Biochemist: The starting design is a 68-residue minibinder against a bacterial putative 4-hydroxy-4-methyl-2-oxoglutarate aldolase.

The target sequence is: MSFEKYRARLEKLSSTNIADALDTYGLKGATYGIRPIWEGAGKIVGEAVTVKITAAGLTKGKNHLGVKAIDLAKPGDVIIIDNGGRLDTSCWGGILANGAKMKGINGVVIDGACRDVDDYVDIKFPVYSRGAVVATARGRIMEEATNVMIQFAGVQVRPGDIVFGDRSGVVVIPREKLEEVVVKAEELYEKEEAMVAEIRAGKSMLEVDNKYSYEKMLNK

The starting binder is: VDFEALTPKELTEEIARLQRKQQRLQDRLANEPDLLSDEEYAAITQEVKALSVELWEGFKRWMHIKFN

Co-folded model of the target and the binder:
């Protein structure tokens, strides 16, 4: 099944459905501290193009930070940036967001900070981060590598892994586990919807909780 | 398009032209999905993606001029 069929299925789910599904398989994919930087950023789903950032020093970066990632990405991809959670400098801004939007990139998620938030709002480009700062990347950080394995907010992320973001945060699905995680997440979503429907129909929360928990125990 | 052959003015105009073309196609996908067959929808989606690649090449050239 192509990723695009999974994209449509994932877009109906929440980050918490996916995180819970990952837990049932013992997979580490739930990140922390990363949120949409602006209210209307919306849900993002896409295959990862990774960026690893390091401190500025005697070794100089070869290219404008972020340009190689946009170049490698396909329309529909998500760029995911490991800046080690740093809040003293930005690693993404308005010029890169405009280029990424033109390339058809679905969004950018950052373990660190960004700047030029008004530009993201103006072009409606999804950016997720730990926060916004005013300081430029120049002289403070450099791109170490693009499209390599990274650590992103405590999660191993490889190129081609699936990035999912909503208002609760960012979750990452290992590519090899995509089918089973999505199937499980859909099951959890459907059970949750059934429980909510019964509560809205007037059943007590205790009665509903007992029904679904007890039946799950008996069916093991 | 050979973006390296364009003057800066021509480059800006070509990027704007491609953006308008892409926007028209995106508007069709968003506003008229029930008027499109599955085949038509897929073809327009592919054209939008091809334009995205072309637009990025133009924008990358623009950045090169601005910062070098």
């Amino acid at each position: 099944m192509s990723f695009e069929k999974y994209r449509a299925r994932l877009e109906k789910l929440s980050s918490t459905n996916i995180a819970d599904a990952l837990d049932t398989y013992g997979l580490k994919g739930a990140t922390y501290g990363i949120r949409p930087i602006w209210e209307g950023a919306g849900k993002i789903v896409g295959e990862a193009v990774t960026v690893k950032i390091t401190a500025a020093g005697l070794t100089k970066g070869k290219n404008h930070l972020g340009v190689k990632a946009i170049d490698l990405a396909k329309p529909g991809d998500v760029i995911i940036i490991d800046n080690g959670g740093r809040l003293d400098t930005s690693c993404w801004g308005g010029i890169l967001a405009n280029g990424a939007k033109m390339k058809g990139i679905n969004g950018v998620v950052i373990d660190g900070a960004c700047r030029d938030v008004d530009d993201y709002v103006d072009i409606k480009f999804p950016v997720y981060s730990r926060g916004a700062v005013v300081a430029t990347a120049r002289g403070r950080i450099m791109e170490e590598a693009t499209n390599v394995m990274i650590q992103f907010a405590g999660v191993q992320v490889r190129p081609g892994d699936i990035v999912f973001g909503d208002r609760s945060g960012v979750v990452v699905i290992p590519r090899e586990k995509l089918e089973e995680v999505v199937v499980k997440a859909e099951e959890l979503y459907e059970k949750e919807e059934a429980m909510v429907a019964e509560i809205r129909a007037g059943k007590s929360m205790l009665e509903v909780d007992n029904k679904y928990s007890y039946e799950k125990m008996l069916n093991k | 398009v050979d973006f390296e052959a364009l003057t800066p003015k021509e480059l800006t105009e070509e990027i704007a032209r491609l953006q308008r073309k892409q926007q028209r196609l995106q508007d069709r996908l968003a506003n008229e999905p029930d008027l499109l067959s599955d085949e038509e929808y897929a073809a327009i989606t592919q054209e939008v993606k091809a334009l995205s690649v072309e637009l990025w090449e133009g924008f990358k050239r623009w950045m090169h001029i601005k910062f070098n």

How does it sit on the target?

Structural biologist: The structures and binding outcomes here are all predictions, with no experimental measurements behind them. The binder lies mainly along its second helix. Its Trp56, Phe59, Met63 and Phe67 cover a helical patch on the target, while Lys49, Ser52 and Val53 sit by the target's Pro75 and Lys103. Binder Lys60 forms a salt bridge with target Asp71, which also has the like-charged binder Glu57 nearby. From the first helix, Ile15 reaches target Met102. Each step is compared with the parent sequence, meaning the best design so far.

Biochemist: The first mutation is W56V. Binder Trp56 rests against target Val67, Ile70, Asp71, Gly99 and Lys103, and hydrogen-bonds to Asp71. Does valine tend to improve or spoil binding?

Structural biologist: It is predicted to spoil it badly, so Trp56 stays. The variant has no reliable placement on the target. Valine is hydrophobic too, but it probably cannot span the surface that the indole ring covers, and its side chain has no hydrogen-bond donor for Asp71.

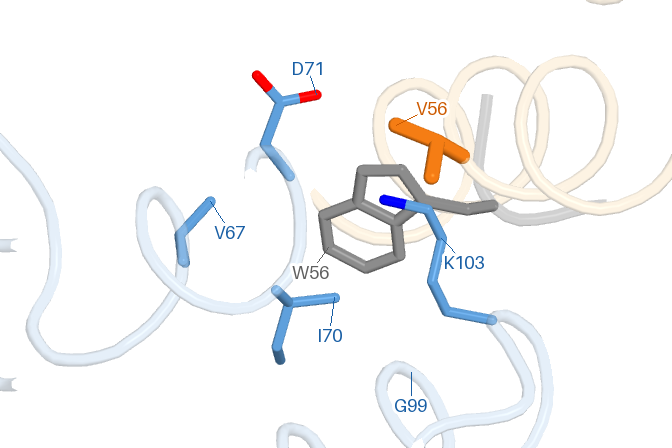
W56V is shown with the old side chain in gray, the new one in orange, and target Val67, Ile70, Asp71, Gly99 and Lys103 in blue. Throughout, dashed lines are the polar contacts of just the one model drawn; the text counts only contacts that most of the models share.

Biochemist: Binder Phe59 lies against target Ile95, Asn98, Gly99 and Met102. Would F59Q be a gain or a loss?

Structural biologist: A large predicted loss, with no trustworthy bound structure. Having no side chain, Gly99 leaves room on the target helix for a flat ring. A flexible, polar glutamine likely fills that space poorly.

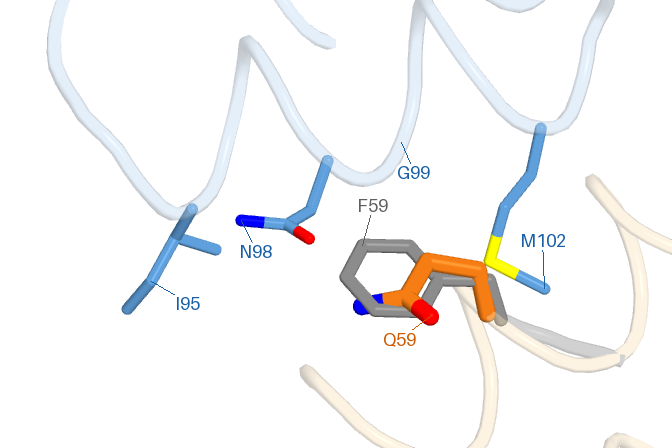
F59Q is shown with target Ile95, Asn98, Gly99 and Met102.

Biochemist: F59N replaces the same ring with asparagine. Does it retain, exceed or fall short of the parent sequence's binding?

Structural biologist: It falls far short in the prediction, and its contacts are uncertain. Asparagine is polar and shorter still, so it presumably leaves the nonpolar surface between target Ile95 and Met102 uncovered.

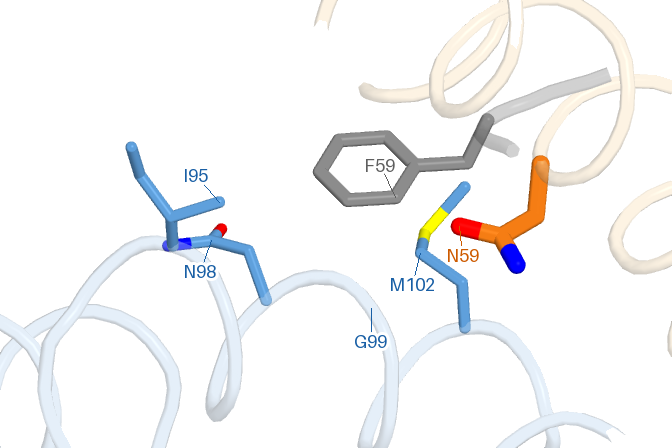
F59N appears beside target Ile95, Asn98, Gly99 and Met102.

Biochemist: The next step pairs S52Q with F59K, changing the serine that touches target Lys103 along with that ring. Is it a gain or a loss, in your view?

Structural biologist: Seemingly a heavy loss, with no dependable complex predicted. Lysine would put a charge on a largely nonpolar patch. That fits the other Phe59 results, although the effect of S52Q cannot be separated out.

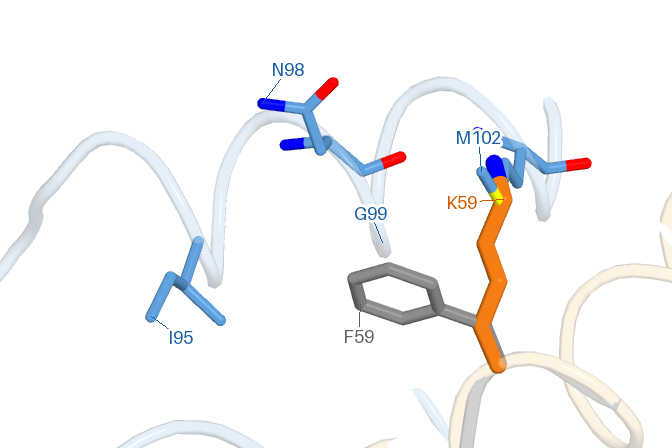
F59K is overlaid on the earlier design's pose, with target Ile95, Asn98, Gly99 and Met102.

Biochemist: S52N and M63K change that serine and the methionine resting on target Ile95. Do they tend to improve or spoil binding?

Structural biologist: They spoil predicted binding severely, and the binder's position becomes unclear. A charged side chain may suit Ile95 poorly, but either mutation could be responsible.

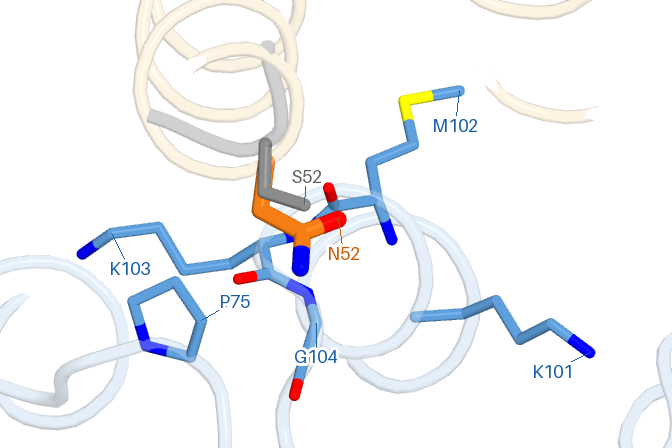
S52N is overlaid on the earlier design's pose, with target Pro75 and Lys101 through Gly104.

Biochemist: F59L puts leucine in place of the ring over target Gly99. Would that be a gain or a loss?

Structural biologist: A large computed loss, again without a reliable placement. Hydrophobicity alone therefore seems insufficient. Taken together, the replacements suggest that this site needs the size and flat face of phenylalanine.

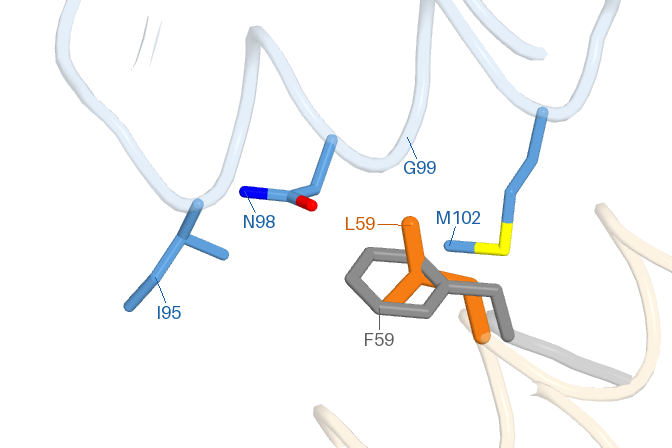
F59L is drawn with target Ile95, Asn98, Gly99 and Met102.

Biochemist: Gln19, on the binder's first helix, only grazes target Met102. Does Q19M retain, exceed or fall short of the parent sequence's binding?

Structural biologist: It is predicted to fall far short, and no convincing bound arrangement emerges. Such a light original contact does not explain so large an effect.

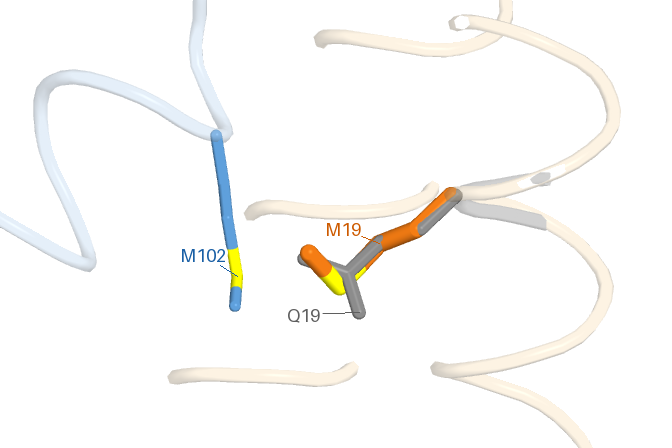
Q19M is overlaid on the earlier design's pose, with target Met102.

Biochemist: Binder Lys49 leans on Pro75, in a target loop. Do you read K49N as a gain or a loss?

Structural biologist: Seemingly neither; the prediction is a wash, and the starting design remains the parent sequence. Asn49 still touches Pro75, which suggests that this contact needs neither lysine's length nor its charge.

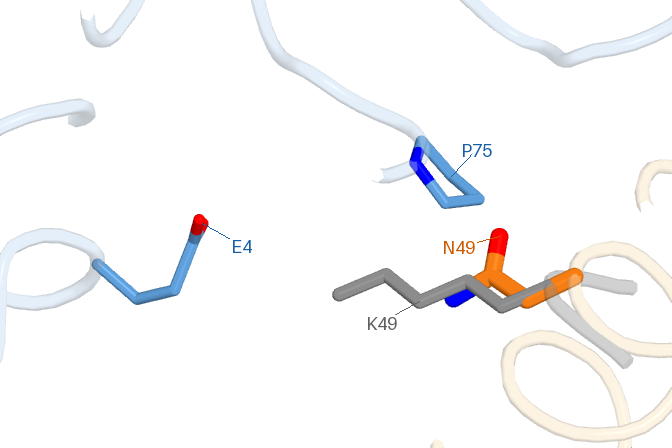
K49N is shown with target Glu4 and Pro75.

Biochemist: S52Y changes only the serine beside target Lys103. Does it tend to improve or spoil binding?

Structural biologist: It tends to spoil predicted binding, though less severely than the earlier losses. Its new contacts cannot be assigned with confidence. Tyrosine may be too bulky for the space by the end of the target helix.

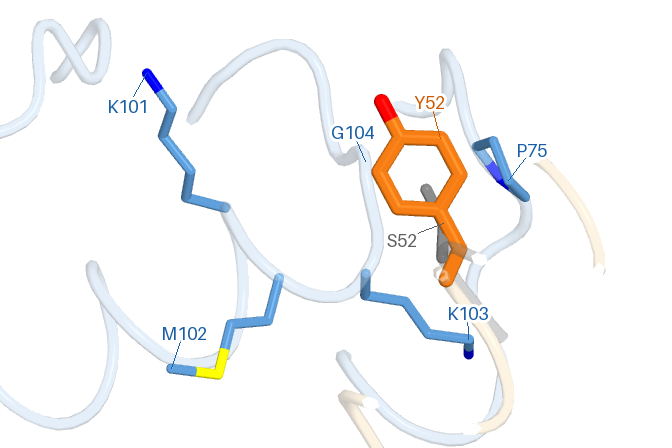
S52Y appears with target Pro75 and Lys101 through Gly104.

Biochemist: Would S52H, at that same serine against target Lys103, be a gain or a loss?

Structural biologist: A predicted gain, and this becomes the parent sequence. His52 keeps the Lys103 contact, reaches target Pro75 and Gly104, and hydrogen-bonds to the backbone of Met102 and Gly104. Helix ends often leave backbone groups available for such bonds. Histidine seems long enough to reach them, where serine is not, while staying more compact than tyrosine.

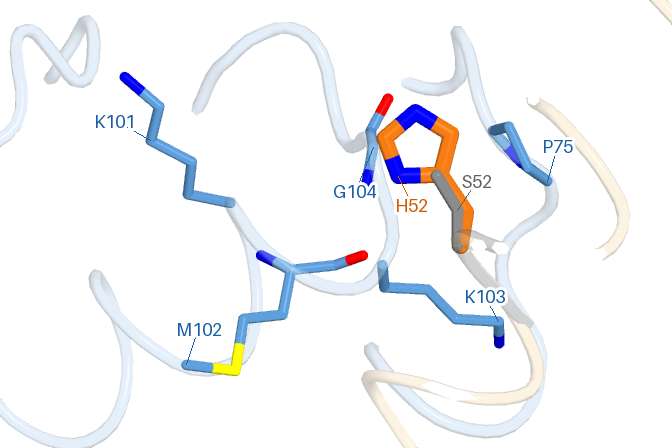
S52H is drawn with target Pro75 and Lys101 through Gly104.

Biochemist: With His52 in place, E54A removes a second-helix glutamate that has no lasting target contact. Does the variant retain, exceed or fall short of the new parent sequence's binding?

Structural biologist: It retains it, as modelled, and is not carried forward. Ala54 makes no steady contact either, so the charge here probably matters little to the interface.

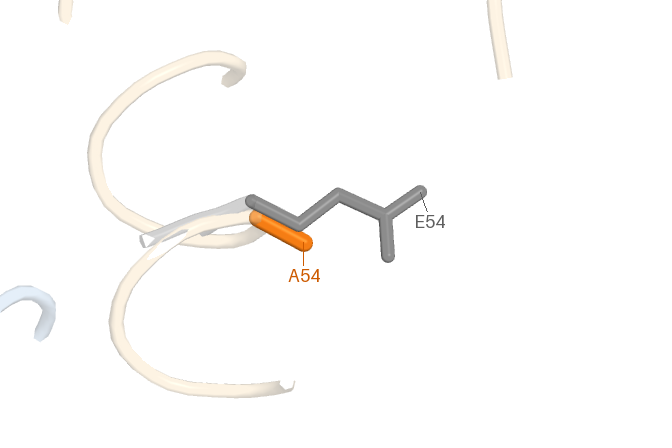
E54A is shown with no target residue close enough to draw.

Biochemist: Pro33 sits in the binder's loop and does not engage the target. Is P33A a gain or a loss, in your view?

Structural biologist: Seemingly neither in the prediction, so Pro33 stays. Alanine also remains clear of the target, and the loop apparently manages without proline's rigidity.

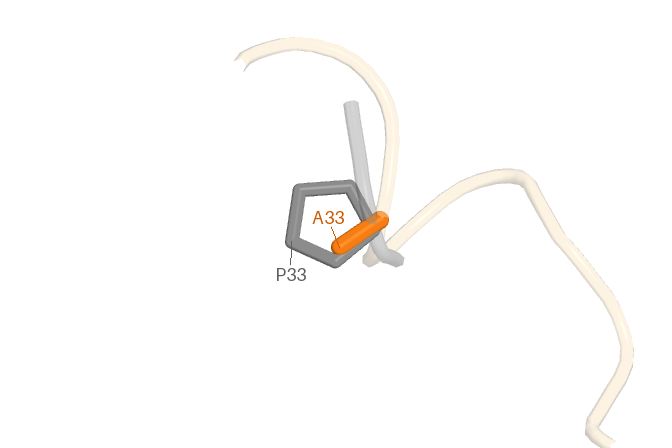
P33A is shown with no target residue within drawing range.

Biochemist: Q19M now comes on the His52 background, again replacing the glutamine that brushes target Met102. Does it tend to improve or spoil binding here?

Structural biologist: It again spoils predicted binding badly and leaves the placement uncertain. Glutamine's polar amide may matter to how the binder folds or seats itself, but the contacts do not establish a cause.

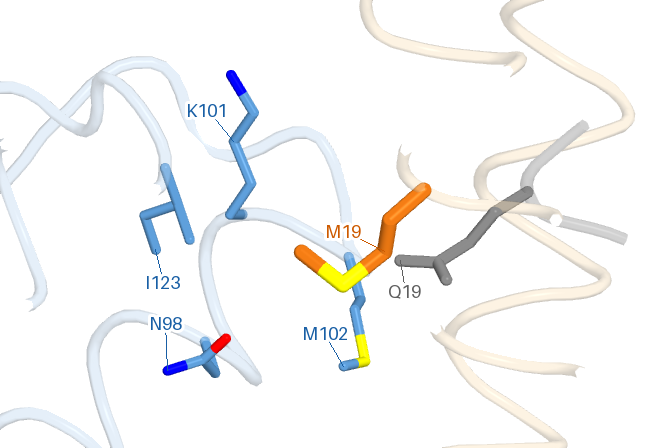
Q19M appears with target Asn98, Lys101, Met102 and Ile123.

Biochemist: E39A and R61Q remove charges from the binder's second helix, where neither residue holds a target contact. Would the pair be a gain or a loss?

Structural biologist: Neither one, by the prediction, and the parent sequence is unchanged. The replacements form no persistent contacts, which likely explains the indifference.

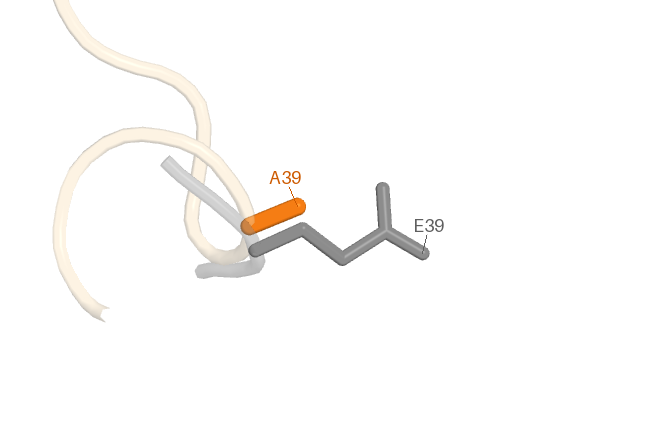
E39A is shown with no target residue near enough to include.

Biochemist: H52E replaces the histidine that touches target Pro75, Lys103 and Gly104 and bonds to the nearby backbone. Does it retain, exceed or fall short of the parent sequence's binding?

Structural biologist: It falls far short in computed binding, with no credible docked position. A charged glutamate side chain cannot donate hydrogen bonds, and it would probably be unwelcome near the carbonyl oxygens at the end of the target helix.

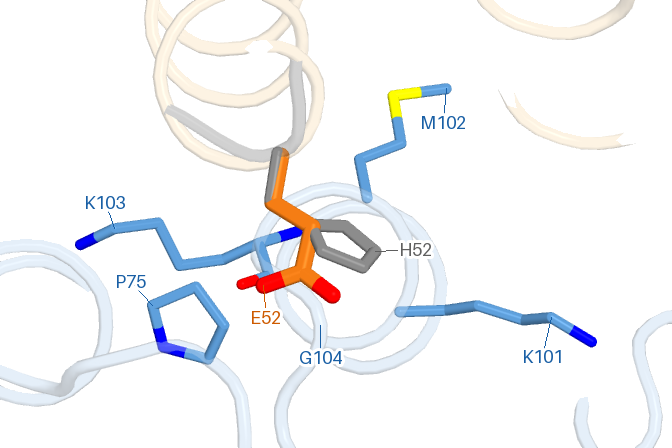
H52E is overlaid on the earlier design's pose, with target Pro75 and Lys101 through Gly104.

Biochemist: H52L with M63I changes that histidine and the methionine on target Ile95. Do you see a gain or a loss?

Structural biologist: Seemingly a large loss, and the predicted complex is unreliable. Leucine cannot reproduce histidine's hydrogen bonds, and branched isoleucine may fit less well than flexible methionine. This step cannot tell those effects apart.

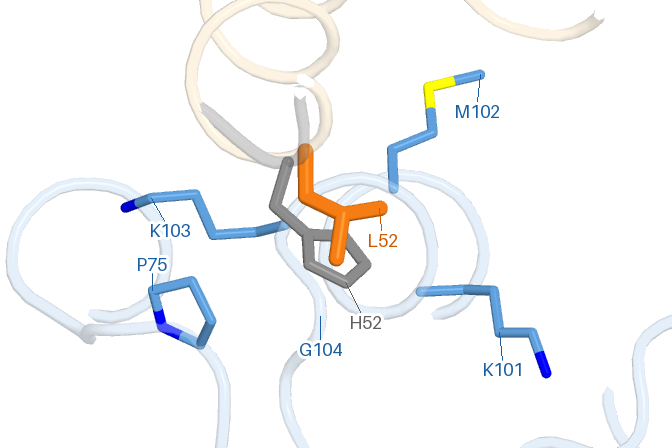
H52L is drawn with target Pro75 and Lys101 through Gly104.

Biochemist: In the parent sequence, Leu55 nestles against target Met102. Does L55F tend to improve or spoil binding?

Structural biologist: It is expected to spoil it severely, with no clear binding arrangement left. The larger, stiffer ring may crowd Met102 and keep the neighbouring binder residues from seating.

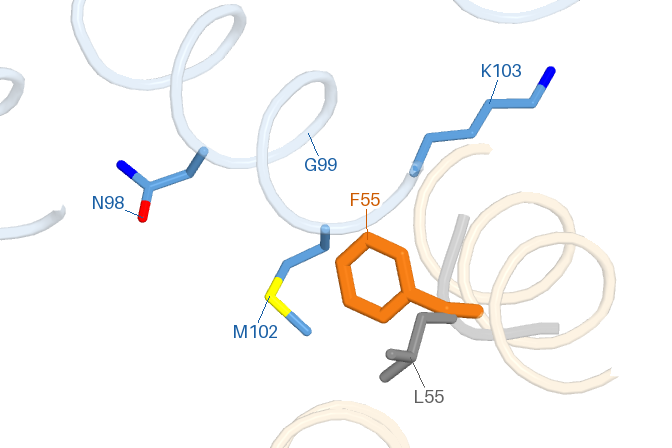
L55F appears with target Asn98, Gly99, Met102 and Lys103.

Biochemist: Q22N and Q26K replace glutamines on the binder's first helix that have no steady target contact. Would they be a gain or a loss?

Structural biologist: A predicted gain, and both are carried forward. Neither new residue holds a target contact, but binder Gln19 now sits against target Met102. The pair may subtly reposition the first helix, although the contacts do not show how, and neither mutation can be credited alone.

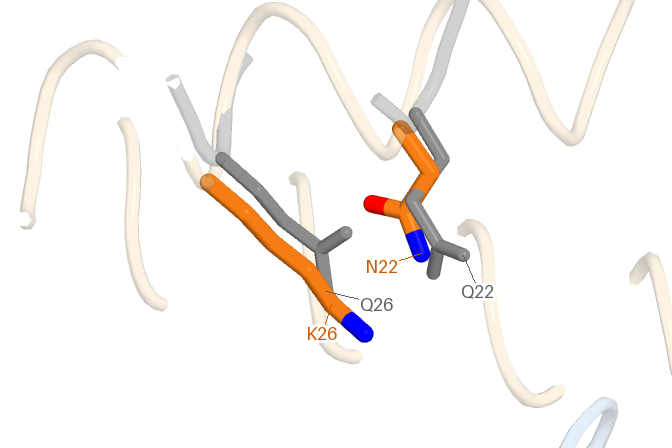
Q22N and Q26K are shown with no target residue close enough to draw.

Biochemist: Which design comes out best overall?

Structural biologist: The one carrying Q22N, Q26K and S52H. It is predicted to bind far better than the starting design, and its interface is modelled with confidence.

Its sequence is: VDFEALTPKELTEEIARLQRKNQRLKDRLANEPDLLSDEEYAAITQEVKALHVELWEGFKRWMHIKFN

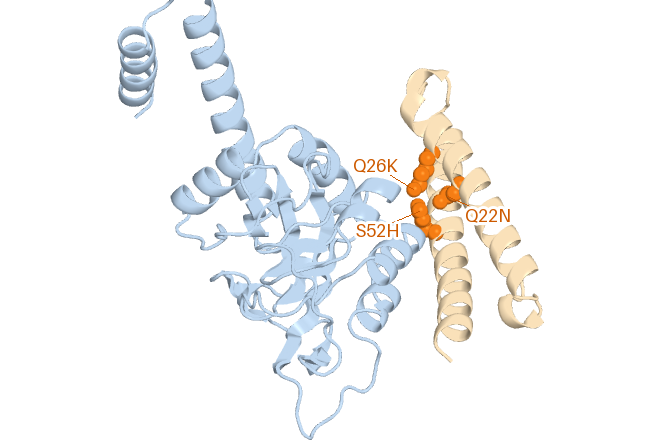
The whole final complex shows the target in pale blue and the binder in pale orange, with side chains that differ from the start as orange spheres.

Biochemist: So what does this target want from a binder?

Structural biologist: The predictions favor a helix presenting Trp56, Phe59 and His52. Tryptophan supplies a broad ring and a hydrogen bond to target Asp71, phenylalanine lays a flat nonpolar face over target Gly99, and histidine offers a compact polar ring to the backbone of target Met102 and Gly104.

Around them, binder Ile15, Gln19 and Leu55 meet target Met102, and binder Trp62 and Met63 cover target Ile95. Binder Lys49 and Val53 touch target Pro75, while binder Lys60 pairs with target Asp71. Several of these are never varied alone, so their individual importance is uncertain. Away from the contact surface, Asn22 and Lys26 are favored as a pair, and the mutations tried at binder positions 33, 39, 49, 54 and 61 make little difference.

The predictions argue against shrinking Trp56 to valine, trading Phe59 for a polar or aliphatic residue, placing tyrosine or glutamate at position 52, enlarging Leu55 to phenylalanine, or replacing Gln19 with methionine.